Minibinder mutations against a MerR family zinc-responsive regulator

The binder covers a patch of helices and connecting loops that mixes exposed hydrophobic side chains with polar and charged ones. The patch belongs to the MerR family Zn(II)-responsive transcriptional regulator of zntA from Sphingomonadaceae, and the 63-residue minibinder meets it with two helices and the loop between them. All structures and outcomes here come from computation, not from an assay.

Target sequence: MTRFKIGELAQAANVPRDTIRYYERTGLLSPPERTSSGYRLYDQSDVDRMRFIRAAQSLDFTLAETKSLLELKASDHAKASDILAVTLAKLDQAKLKVERLGHIREILQKLADACPQDAATDACPILDFLSNGDFVELGSKEQKTSKMERTTTLTTRRELT

Starting binder: SPLSKAEQIEALKEEQSRRLDEIYGGEIPDASKMSGEEKAELDRQISAAQREYWAALDEILAQ

Each candidate is made from the best design so far and compared with it. Mutations are always in the binder.

Candidate 1. Arg51His is predicted to be a loss. Arg51, on the second helix, forms a salt bridge with target Asp60. The shorter, mostly neutral histidine only rests against Asp60 and hydrogen-bonds to the backbone of target Gln57, apparently a poor exchange. Binder Asp21 also ends up near the like charge of target Asp18.

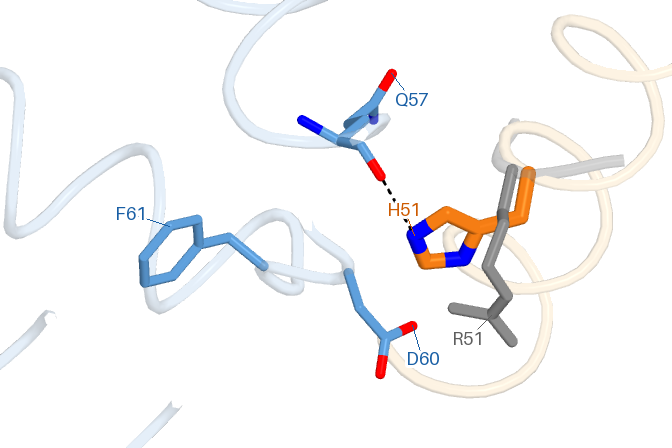
Arg51His beside target Gln57, Asp60 and Phe61, with the old side chain gray, the new one orange and target residues blue. Throughout, dashed lines are the polar contacts of just the one model drawn; only those that persist from model to model count as bonds in the text.

Candidate 2. The Tyr53His change helps predicted binding. On the second helix, histidine keeps the tyrosine's hydrogen bond to the backbone of target Asn14 and its contact with Val15, but no longer packs against Asn14 or Pro16. These contacts do not explain the gain. His53 is carried forward.

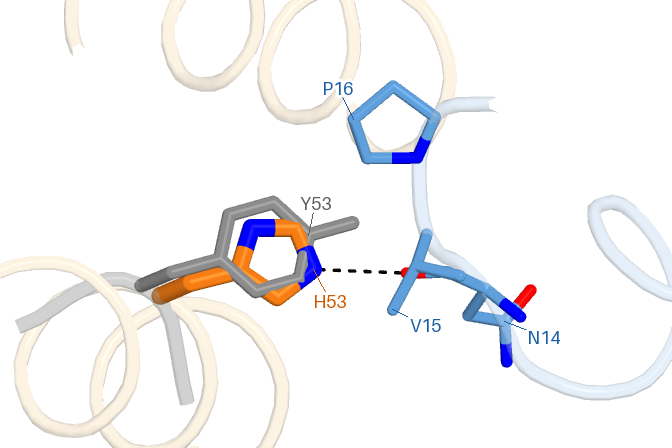
Tyr53His with target Asn14, Val15 and Pro16.

Candidate 3. Modelled binding by the Tyr24Phe, Leu61Glu variant surpasses that of the best design so far. Position 24, on the first helix, lies against target Tyr22 with or without its hydroxyl. On the second helix, Leu61 only grazes target Arg54, whereas glutamate forms a salt bridge with it. That bridge is a plausible source of the gain, though neither mutation is tested alone. Both are kept.

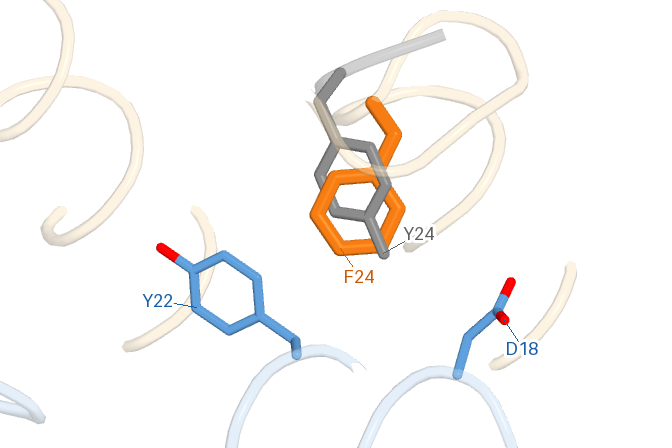
Tyr24Phe with target Asp18 and Tyr22.

Candidate 4. With Arg51Met, predicted affinity is about maintained. Methionine gives up the salt bridge to target Asp60 but lies along Gln57, Asp60, Phe61 and Thr62. The broader packing seems to make up for the lost charge pair. The best design so far keeps Arg51.

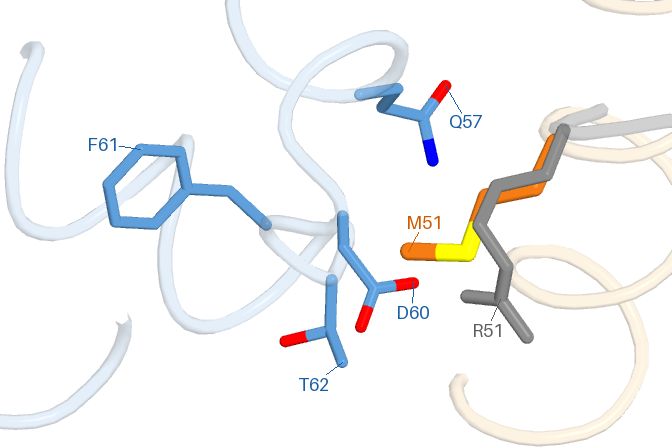
Arg51Met with target Gln57, Asp60, Phe61 and Thr62.

Candidate 5. In silico, Lys13Met should lower affinity sharply. Lys13, on the first helix, hydrogen-bonds to target Gln11 and packs against Asn14 and Val15. The variant has no reliably placed complex, so its contacts cannot be read. Methionine is similar in length but lacks the charged amine, which suggests that the amine matters.

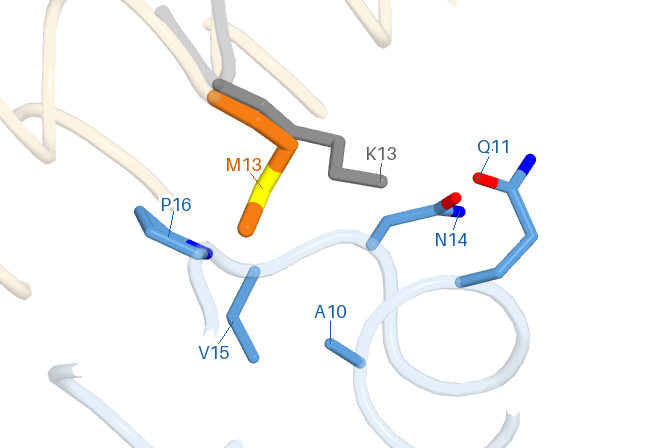
Lys13Met laid onto the earlier design's pose, with target Gln11, Asn14 and Val15.

Candidate 6. With Gln50Glu and Arg51Met on the binder, computed affinity decreases. Gln50, on the second helix, hydrogen-bonds to target Thr19 and Tyr23. The variant docks differently, with Glu50 forming a salt bridge to target Arg25 and Met51 finding no stable partner. Since Arg51Met alone is neutral, suspicion falls on the glutamate.

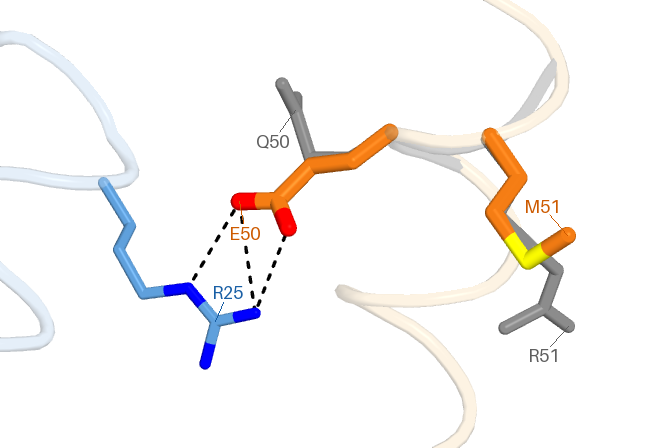
Gln50Glu and Arg51Met with target Arg25, the old binder laid onto the new pose.

Candidate 7. For Gln50Glu alone, the predicted verdict is a loss. The binder again shifts, and Glu50 pairs with target Arg25 in place of Thr19 and Tyr23. Glutamine can both donate and accept hydrogen bonds, while charged glutamate only accepts, so the original site probably suits a neutral amide better.

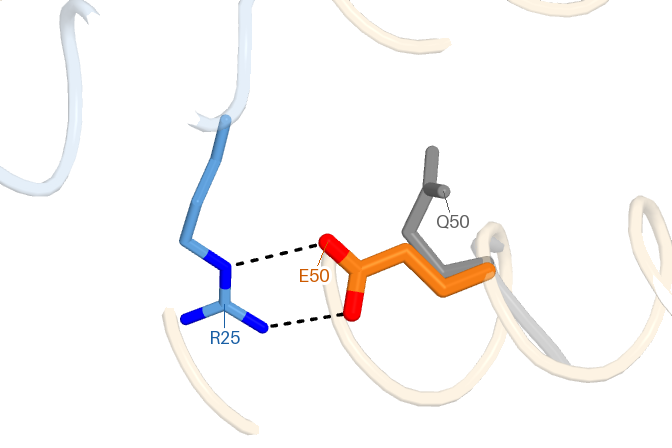
Gln50Glu with target Arg25, the old binder laid onto the new pose.

Candidate 8. The combined Ser47Asp and His53Phe change hurts predicted binding. Ser47, on the second helix, and His53 hydrogen-bond to the target backbone at Leu63 and Asn14, respectively. In the variant's altered pose, Asp47 forms a salt bridge with target Arg25, and Phe53, whose ring cannot make such a hydrogen bond, has no lasting contact. Either mutation could be responsible.

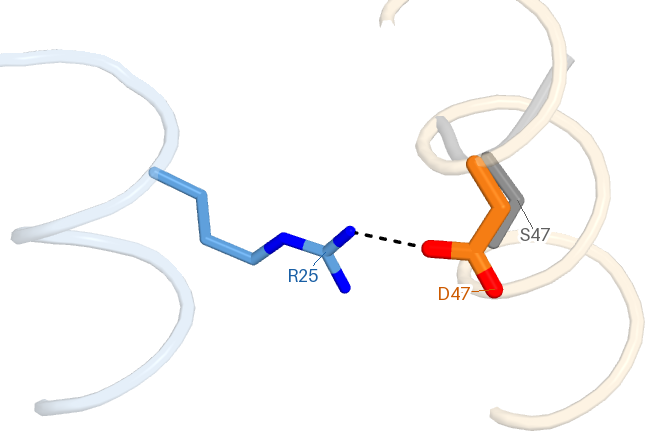
Ser47Asp with target Arg25, the old binder laid onto the new pose.

Candidate 9. The Ile46Val, Arg51Met, Trp54Phe variant is expected to bind better than the best design so far. All three sit on the second helix. Val46 retains isoleucine's contacts with target Tyr22 and Leu63, and Met51 again trades the salt bridge for packing from Gln57 to Thr62. Phe54 loses tryptophan's hydrogen bond to target Gln57 but still sits against Val15, Arg54 and Gln57. Binder Gln50 gains packing against target Thr19. The smaller side chains may let the helix settle more closely, but no single mutation can take the credit. All three are carried forward.

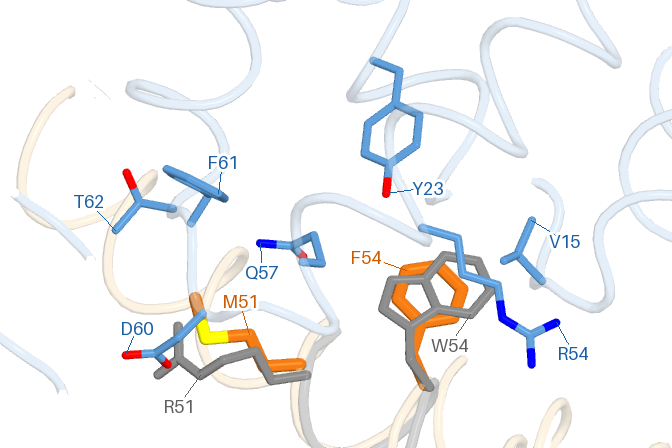
Trp54Phe and Arg51Met with target Val15, Arg54, Gln57, Asp60, Phe61 and Thr62.

Candidate 10. With Leu20Met, Leu57Met and Glu61Asp, modelled affinity is much worse. On the first helix, Leu20 packs against target Asp18 and Thr19, while Met20 only brushes Pro16 and Thr19. On the second, Met57 keeps leucine's contact with target Asn14 but loses Arg54. Asp61, one carbon shorter than glutamate, loses the salt bridge to target Arg54. All three positions give up contacts, and their shares cannot be separated.

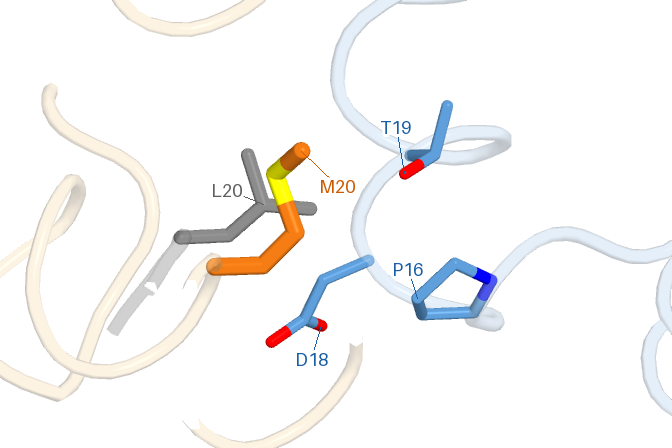
Leu20Met with target Pro16, Asp18 and Thr19.

Candidate 11. Lys13Phe, Phe54Asn and Leu57Ile together should, by prediction, greatly reduce affinity. No trustworthy pose emerges. The variant removes the amine that bonds to target Gln11, replaces the ring against Val15 with a small polar group, and reshapes the side chain touching Asn14 and Arg54. Given candidate 5, losing Lys13 might be enough by itself.

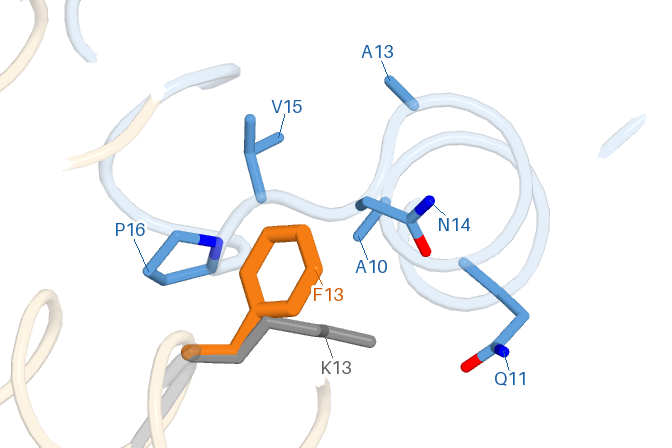
Lys13Phe laid onto the earlier design's pose, with target Gln11, Asn14 and Val15.

Candidate 12. With Ile9Thr, Lys13Asp and Phe54Leu, computed affinity falls steeply. Again the binder cannot be placed with confidence. Threonine offers less hydrophobic surface where Ile9, on the first helix, meets target Asn14. Aspartate shortens position 13 and reverses its charge, and leucine removes the ring at 54. The result fits a need for Lys13 without isolating it.

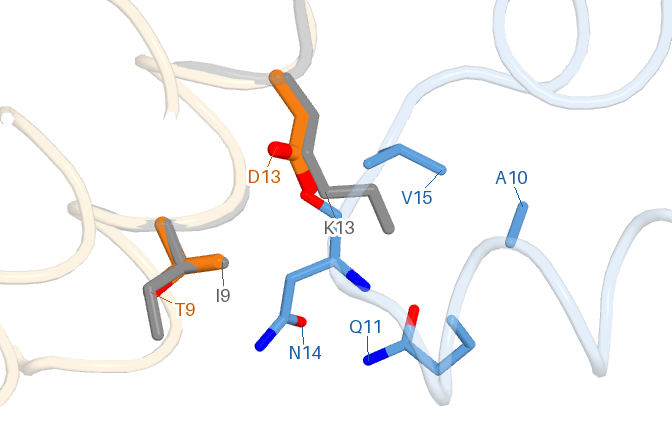
Lys13Asp and Ile9Thr laid onto the earlier design's pose, with target Gln11, Asn14 and Val15.

Candidate 13. Val46Leu comes out as a predicted loss. Leucine still touches target Tyr22 but loses Leu63. Binder Leu42 also leaves Tyr22, Gln50 loses its hold on target Thr19, and binder Asp21 nears target Asp18. Valine and isoleucine both reach Tyr22 and Leu63, so this spot probably prefers a side chain that branches next to the backbone.

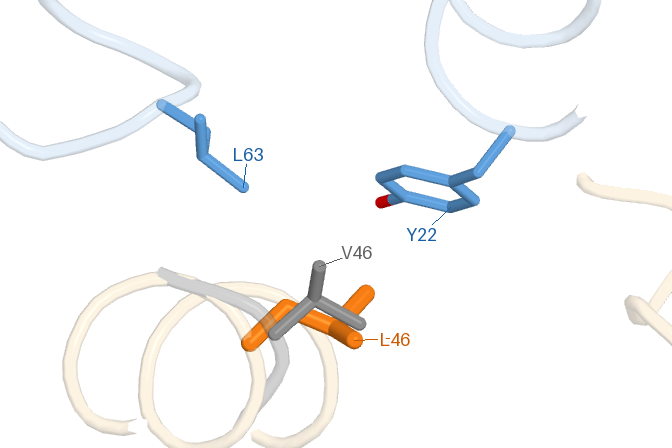
Val46Leu with target Tyr22 and Leu63.

Candidate 14. The Phe54Gly and Asp58Tyr change badly hurts predicted binding. Glycine abandons the packing against target Val15, Arg54 and Gln57 and scarcely reaches Ser58. One helical turn along, Tyr58 loses aspartate's salt bridge to target Arg54 and finds no steady replacement. The lost packing, the lost charge pair and glycine's tendency to loosen helices could all contribute.

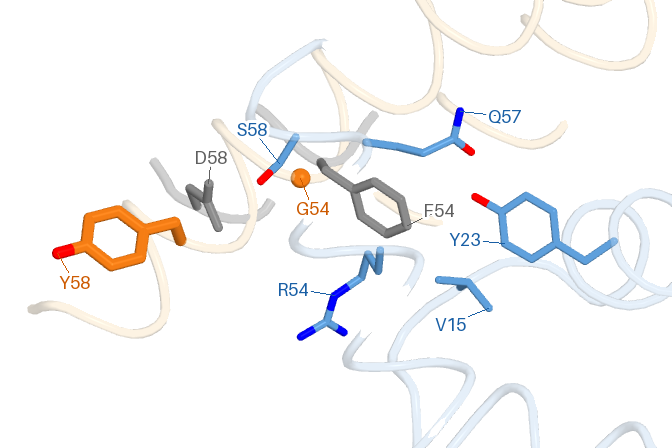
Phe54Gly and Asp58Tyr with target Val15, Arg54, Gln57 and Ser58.

Candidate 15. Modelled binding by the Leu20Ile, Asp30Gly, Phe54Met variant trails far behind the best design so far. There is no dependable pose to explain why. Isoleucine changes the shape presented to target Asp18 and Thr19, glycine replaces a loop residue that only skims Arg25, and methionine swaps the ring against Val15 for a flexible chain.

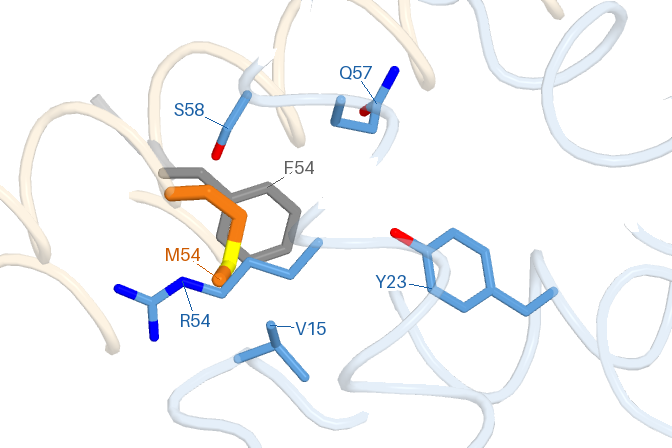
Phe54Met laid onto the earlier design's pose, with target Val15, Arg54 and Gln57.

Candidate 16. With Glu10Ala and Ser47Lys, predicted affinity worsens. Glu10, on the first helix, has only marginal contact with target Gln11, and alanine has no steady contact. Lys47 forms a salt bridge with target Asp60 and packs along Asp60, Phe61 and Thr62, but loses serine's hydrogen bond to the Leu63 backbone. Binder Lys13 and Phe54 also lose their contacts with target Gln11 and Gln57, respectively. The new contacts apparently do not repay these losses.

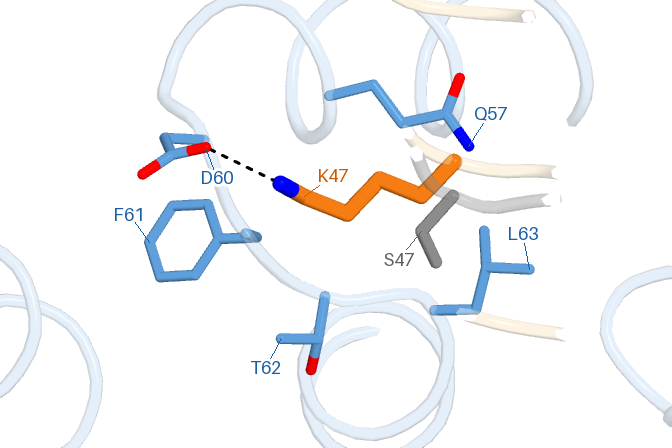
Ser47Lys with target Asp60, Phe61, Thr62 and Leu63.

The best design overall is candidate 9, which carries Tyr24Phe, Ile46Val, Arg51Met, Tyr53His, Trp54Phe and Leu61Glu. It has a confidently modelled interface and is predicted to bind far better than the starting binder.

Final binder: SPLSKAEQIEALKEEQSRRLDEIFGGEIPDASKMSGEEKAELDRQVSAAQMEHFAALDEIEAQ

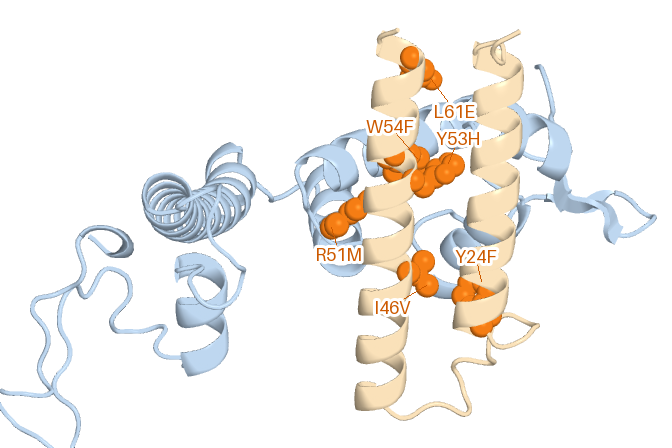
The whole final complex, with the target pale blue, the binder pale orange and side chains that differ from the start as orange spheres.

Against this target, the predictions favor hydrophobic packing held in register by specific polar contacts. Binder Phe24, Ile28, Leu42 and Val46 gather around target Tyr22, with a beta-branched side chain preferred at 46. Leu20 covers target Asp18 and Thr19. Position 54 appears to want an aromatic ring against target Val15, Arg54 and Gln57, although it is only ever changed alongside other positions. At 51, arginine and methionine do about equally well beside target Asp60, and histidine does less well.

The favored polar contacts are Lys13 to target Gln11, a neutral Gln50 to Thr19 and Tyr23, and Ser47 and His53 to the backbone at Leu63 and Asn14. Binder Asp58 and Glu61 both pair with target Arg54. The predictions argue against replacing Lys13, removing the ring at 54, or placing leucine at 46. They also disfavor the variants with an acid at 47 or 50, which gain a salt bridge to target Arg25 but leave the original pose.